The target is a bacterial DUF3795 domain-containing protein: MVKSMVSKEYRRKCADFSLCGLNCCLCPRFHTEGSSKCPGCGGPDFFLKHPSCAVITCNKKHQNVEYCFECSVYPCERYQAPSEADSFISYQNVLQDQAKAKMDLQNYLEELTEKHKILGELIADYNDGKSKGFYCLAVNLLPLAVLNNMMDKIHHMDRINCKGSAEEAVRLLKAEADSLNIQLVLRKAKKD

The starting design is a 63-residue minibinder: MSARRRRLVELHREFILDQNEQNGDDETGLTLTPEELEDPEYLWEIATRGAPQYDPENDEEDQ

A model of the two together, with the target as the first chain:
């Protein structure tokens, strides 16, 4: 019998926002072309692209919910404290984002869709060859209202024939992050 | 190292190489040095560390 990769399939209705509260559609690996592209949590062939996940394993054994905040014991031990380390996507806002989504999931997903559109525009139209990962991180961590104001400003610059729109976008995003005391960096685990 | 882990390390390395070409500065923490890129154990750690939910018990059997 041929051992099938399909036997490890894990599919969710919305791969853009993960079981555990990550904004997969804002992840740099989601926005990579080629074989390393991530389909989002529960997207097609997820485990061909992604290491095994204890949250998914837990969910399959117990309640098989779409989001952890739908579980009857949420917030479980996994959500008692913020993560102190990141991967290629930030965990800084996971608890906050889950809280928002639990309160009003439809509104959360609508706001996430707007962020996804902004990120797509920055990558496609404001690509300076060196800021793609920065845009992913900034759009993920900054409030939508801040992002909308920034987009309005750079759209106005384009209308007056400004060639520095990408440099200005980066500068504005950094300034807003500093003003809000938000660190636009992926946190590394302490070495031990 | 299992065949599955070796494949995932390769995919992560390909992802980072692509990001190195598109990220000029290491201000965000996405880029890796050449020494780090040639270290499969480190690549595996960074591929799994940002997911405190990594499940080593169920990662051995794929292929």
């Amino acid at each position: 019998m041929v051992k099938s990769m399909v036997s490890k399939e894990y599919r969710r209705k919305c791969a853009d926002f993960s079981l555990c509260g990550l904004n997969c559609c804002l992840c740099p690996r989601f926005h990579t072309e080629g074989s390393s592209k991530c389909p989002g949590c529960g997207g097609p062939d997820f485990f061909l692209k992604h290491p095994s996940c204890a949250v998914i394993t837990c969910n399959k054994k117990h309640q098989n919910v779409e989001y952890c905040f739908e579980c009857s014991v949420y917030p479980c031990e996994r959500y008692q404290a913020p993560s102190e380390a990141d991967s290629f996507i930030s965990y800084q806002n996971v608890l906050q984002d889950q809280a928002k989504a639990k309160m009003d999931l439809q509104n959360y997903l609508e706001e996430l869709t707007e962020k996804h559109k902004i990120l797509g525009e920055l990558i496609a139209d404001y690509n300076d060859g060196k800021s793609k990962g920065f845009y992913c991180l900034a759009v993920n961590l900054l409030p939508l209202a801040v992002l909308n104001n920034m987009m309005d400003k750079i759209h106005h610059m384009d209308r007056i024939n400004c060639k520095g729109s990408a440099e200005e976008a980066v500068r504005l995003l950094k300034a807003e992050a500093d003003s809000l005391n938000i660190q636009l960096v992926l946190r590394k685990a302490k070495k031990d | 190292m299992s065949a599955r882990r070796r494949r995932l390390v390769e995919l992560h390395r390909e992802f980072i190489l692509d990001q190195n070409e598109q990220n000029g500065d290491d201000e965000t923490g996405l880029t890796l040095t050449p020494e780090e890129l040639e270290d499969p154990e480190y690549l595996w750690e960074i591929a799994t560390r940002g997911a405190p939910q990594y499940d080593p018990e169920n990662d051995e059997e794929d292929q």

The site combines helices and loops. From the binder's first helix, Phe15 rests against target Pro28, Arg29, Thr32 and Phe88. In the following loop, binder Thr28 meets target Phe134 and Leu137. Trp44 and Thr48, in the binder's third helix, cover target Pro51, and the binder's tail runs along target Ser52 to Thr57. All structures and outcomes here are computed predictions, and none has been checked by experiment.

The first variant changes Asn23 to Ser, Tyr54 to Gln and Asp62 to Ser, and is predicted to be neutral. These loop residues give up a hydrogen bond to target Gly133 and packing against target Pro51, Met5 and Lys8. The binder shifts and finds new contacts with target Phe88, which may compensate. The starting design remains the running best.

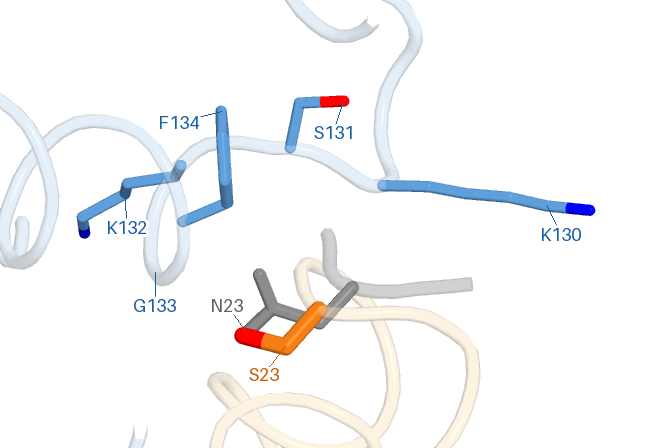
Asn23 to Ser is shown with the old side chain gray, the new one orange and target Lys130 to Phe134 blue. These views use one predicted model apiece and draw its polar contacts as dashes; the text follows the consensus of the predictions, so the two can differ.

Changing Arg49 to Gln and Gln53 to Met leaves predicted binding about the same, and neither edit is kept. Binder Met53 loses packing against target Cys53 and Tyr91 but retains the backbone hydrogen bond with Ala54, which needs no particular side chain. Binder Gln49 settles against target Ala189.

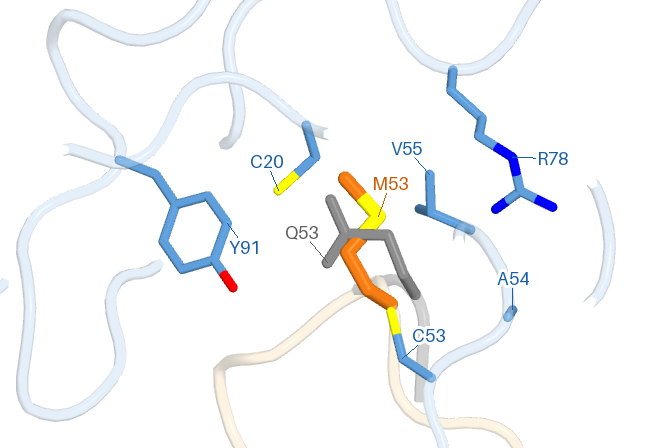
Gln53 to Met appears beside target Cys53, Ala54, Val55 and Tyr91.

Asp25 to Pro, Ile46 to Val and Ala47 to Gly are together predicted to be tolerated, and are not carried forward. Binder position 25 stays clear of the target. In the third helix, both new residues hydrogen-bond through their backbones to target Ser87, and Val46 meets target Phe88, but the tail loses some packing.

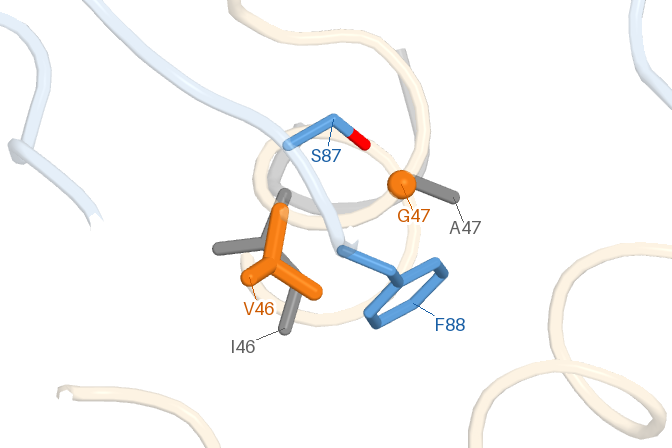
Ile46 to Val and Ala47 to Gly are drawn with target Ser87 and Phe88.

With His12 to Phe and Pro52 to Met, the design is expected to be a stronger binder and becomes the running best. Binder Phe12 offers target Phe88 a less polar ring than histidine did. In the tail, the longer, flexible Met52 reaches target Cys20 and Tyr79 in place of Tyr91. Better hydrophobic packing at either position could explain the gain, as could a new salt bridge from binder Asp26 to target Lys188.

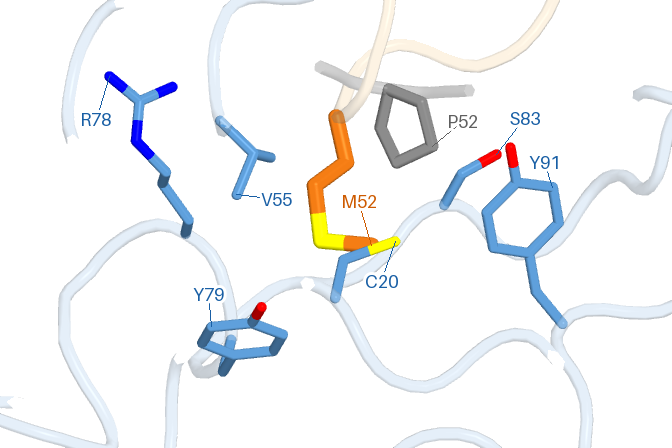
Pro52 to Met is shown among target Cys20, Tyr79 and Tyr91.

Predicted binding is weaker after Arg4 to Tyr and Ile46 to Val, so both are dropped. Binder position 4 trades hydrogen bonds to the backbone of target Phe47 and His50 for bonds to Ser52, while binder Val46 repeats its earlier contacts. The binder's middle section loses backbone bonds with target Lys132 and Leu186, so the cost may be indirect.

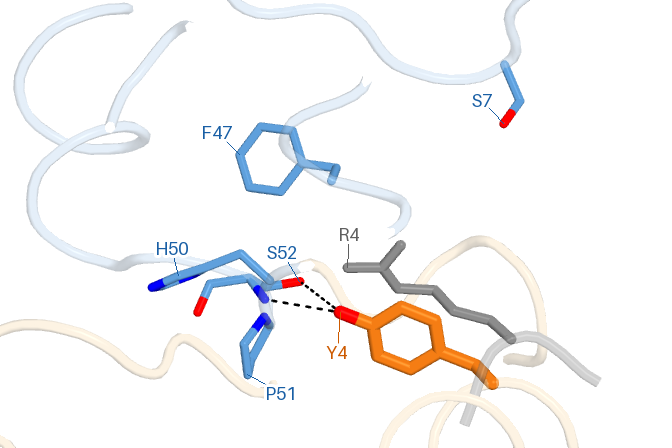
Arg4 to Tyr is drawn near target Phe47, His50 and Ser52.

The pair Leu30 to Ser and Arg49 to Pro is predicted to be neutral, and the running best stands. The small serine in the binder's loop gives up leucine's contact with target Phe88. Proline lies against target Ser87 and Tyr91, where arginine made little contact, perhaps balancing that loss.

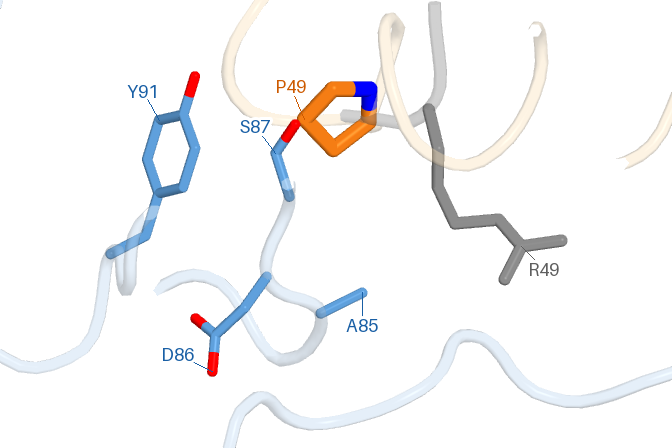
Arg49 to Pro appears with target Asp86, Ser87 and Tyr91.

A variant with Phe15 to Tyr and Glu61 to Ile is far inferior by the score and is discarded. Binder Tyr15 keeps the same target neighbours, and position 61 remains marginal, so the contacts do not explain so large a drop. An awkwardly buried hydroxyl is one possibility, and binder Asp18 also loses a salt bridge with target Lys132.

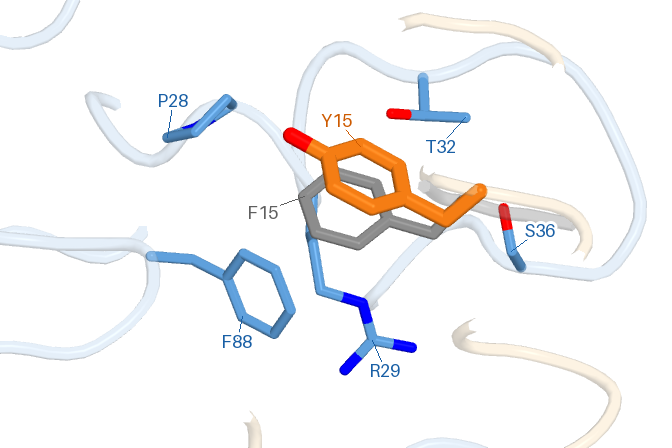
Phe15 to Tyr is shown with target Pro28, Arg29, Thr32 and Phe88.

Ile16 to Tyr, Glu21 to Arg and Leu30 to Ser are jointly predicted to be beneficial, and all enter the running best. Binder Ile16 had no lasting contact, whereas Tyr16 reaches target Phe88 from the first helix just as binder position 30 withdraws from it. Binder position 21 only grazes target Gly129 either way. The new aromatic packing is a plausible cause, though it is not tested alone.

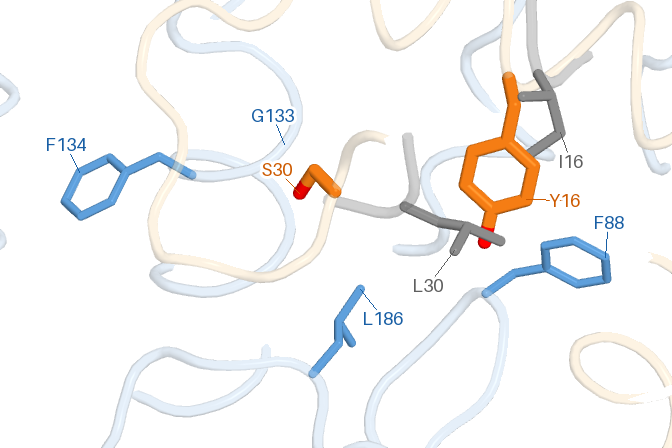
Leu30 to Ser and Ile16 to Tyr appear with target Phe88, Gly133, Phe134 and Leu186.

Changing Arg4 to Pro and Asp55 to Asn makes little difference to predicted binding, and the edits are set aside. Binder Pro4 leaves the interface, and Asn55 loses the hydrogen bonds to target Ser52 and Thr57, keeping only packing against Ala54. These polar contacts seem dispensable, although a new salt bridge from binder Glu27 to target Lys174 may mask a cost.

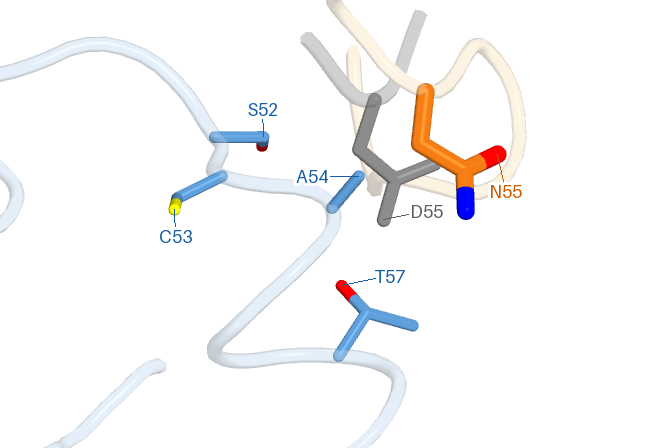
Asp55 to Asn is drawn beside target Ser52, Cys53, Ala54 and Thr57.

Ser30 to Leu with Arg49 to Val is predicted to be damaging and is not kept. The restored leucine touches target Gly133 and Leu186. In the running best, however, binder Arg49 lies along target Ala85 and Asp86 and hydrogen-bonds to the latter's backbone, which valine's short, nonpolar side chain cannot do. Earlier replacements may have been tolerated because the arginine was then hardly engaged.

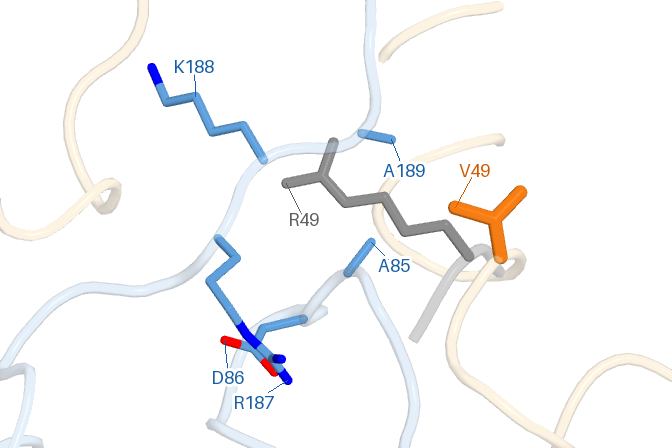
Arg49 to Val is shown with target Ala85, Asp86 and Ala189.

The variant carrying Phe15 to Trp, Tyr16 to Phe and Ile46 to Thr is expected to be a weaker binder and is dropped. Binder Trp15 adds a hydrogen bond to target Thr32, yet neighbouring binder residues lose contacts with target Thr32 and Ser35, suggesting crowding. Binder Phe16 still meets target Phe88, but the smaller, polar Thr46 loses that packing and the bond to target Ser87.

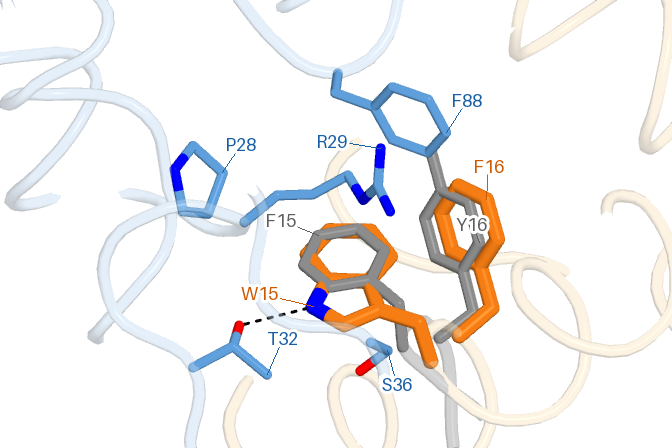
Phe15 to Trp and Tyr16 to Phe are drawn with target Pro28, Arg29, Thr32, Ser36 and Phe88.

After Glu14 to Tyr and Ala51 to Val, predicted binding is much weaker, and the running best is unchanged. Binder Tyr14 exchanges a hydrogen bond to target Ser35 for packing against Ser36, and the binder's loop residue Val51 presses on target Tyr91. The binder shifts position, possibly because one or both bulkier side chains do not fit the previous arrangement.

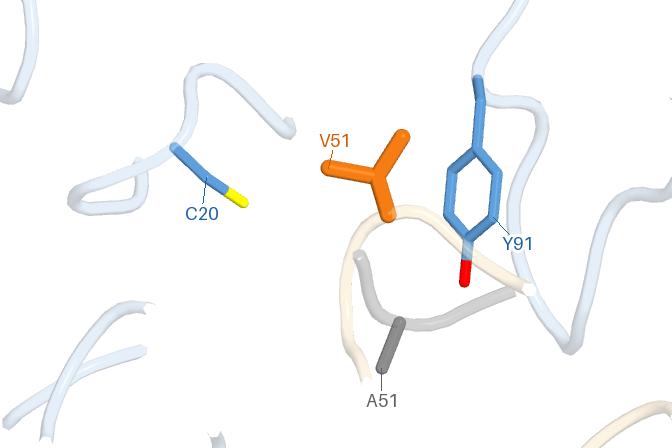
Ala51 to Val appears beside target Cys20 and Tyr91.

Phe15 to Glu and Asp59 to Asn are predicted to be deleterious together, so neither is retained. Binder Glu15 hydrogen-bonds to target Thr32 and Ser36 but leaves Pro28, and placing a charge where a ring was packed is probably costly. In the tail, Asn59 loses all of aspartate's hold on target Ser52, which may also matter.

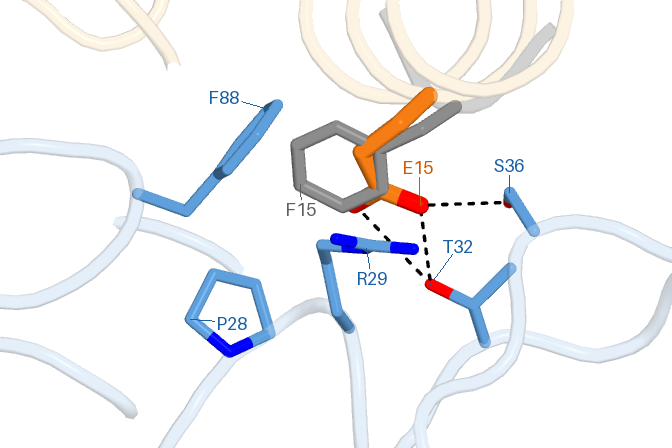
Phe15 to Glu is shown among target Pro28, Arg29, Thr32, Ser36 and Phe88.

With Glu14 to Lys and Asp18 to Glu, the design is level by the score and does not replace the running best. The first helix loses its hydrogen bonds to target Ser35 and Thr32, though binder Glu18 still touches the threonine. Such bonds may be worth little because water can supply them too.

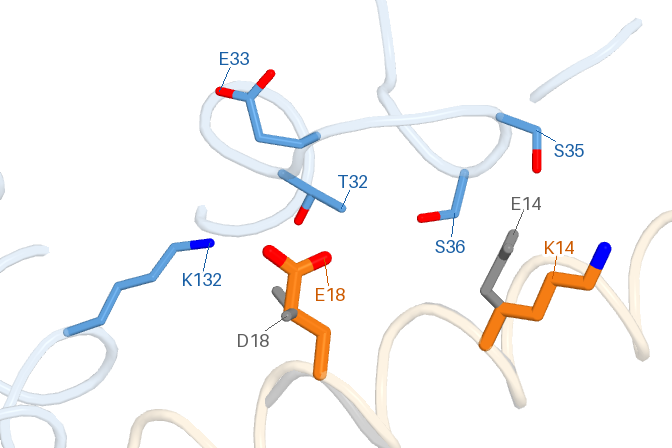
Asp18 to Glu and Glu14 to Lys are drawn near target Thr32, Ser35 and Lys132.

Asp18 to Glu, Met52 to Arg and Glu61 to Tyr are predicted to be tolerated, but are not adopted. Binder Glu18 again lacks the bond to target Thr32, and Arg52 gives up methionine's packing against target Arg78 and Tyr79. Binder Tyr61 picks up target Val6, so either this compensates or methionine is not essential.

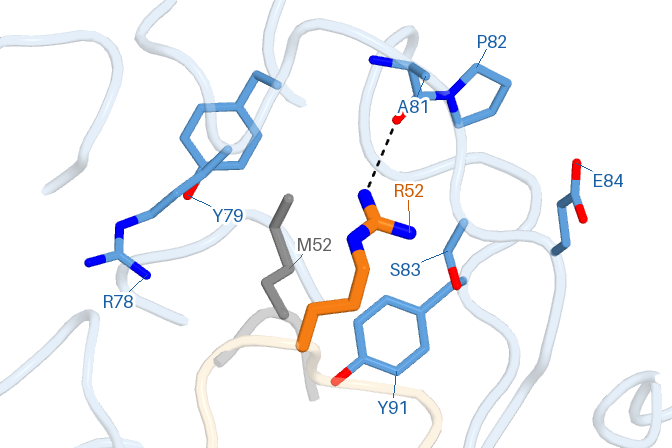
Met52 to Arg appears with target Arg78, Tyr79, Ser83 and Glu84.

Combining Phe15 to Glu with Asn23 to Gln makes predicted binding far weaker, and both are rejected. Binder Glu15 again puts a charge against target Phe88, with a hydrogen bond to Thr32. Binder Gln23 loses asparagine's bonds to the backbone of target Lys132 and Gly133, pairing instead with Lys130. The glutamate is a likely liability, but the loop edit may add to it.

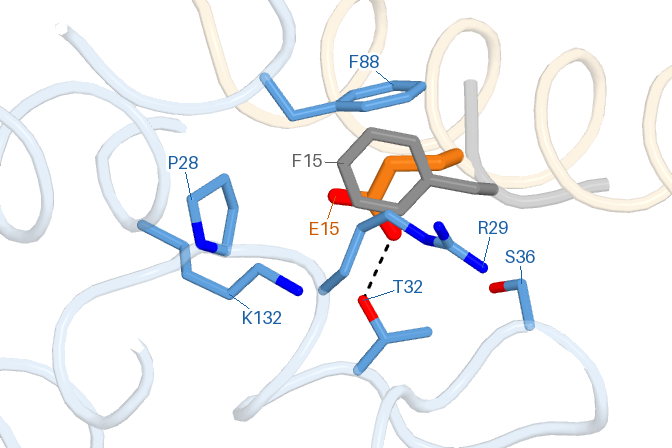
Phe15 to Glu is drawn with target Pro28, Arg29, Thr32, Phe88 and Lys132.

The best design overall carries His12 to Phe, Ile16 to Tyr, Glu21 to Arg, Leu30 to Ser and Pro52 to Met. It is far superior to the start by the score, and its interface is predicted with confidence.

Its sequence is: MSARRRRLVELFREFYLDQNRQNGDDETGSTLTPEELEDPEYLWEIATRGAMQYDPENDEEDQ

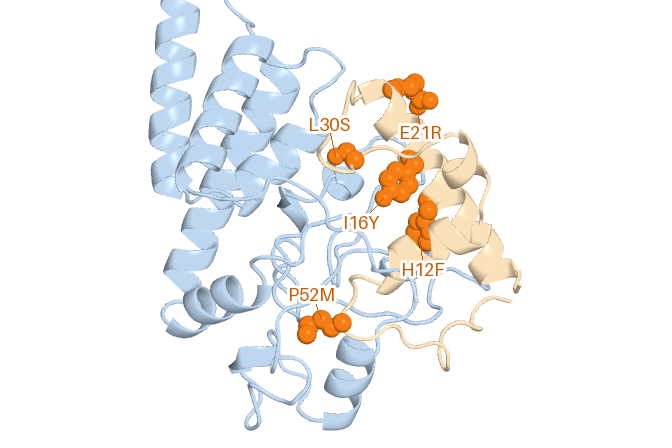
The final complex shows the target in pale blue and the binder in pale orange, with side chains that differ from the start as orange spheres.

For this target, the predictions favor an aromatic face on the binder's first helix, with Phe12, Phe15 and Tyr16 gathered around target Phe88. Phenylalanine looks best at position 15, since every variant with Tyr, Trp or Glu there fares worse, though always alongside other edits. On the third helix, they favor a hydrophobic Ile46 against target Ser87 and Phe88, and a long hydrogen-bond donor, Arg49, reaching target Asp86. The binder's short, polar Asn23 and Asp59 also seem worth keeping for their bonds to target Lys132, Gly133 and Ser52.

Binder positions 18, 52 and 55 appear more forgiving, and a small serine suffices at position 30. The predictions argue against charge or extra size at binder position 15, against enlarging positions 14 and 51 together, and against stripping the third helix of its contacts with the target loop from Ala85 to Phe88.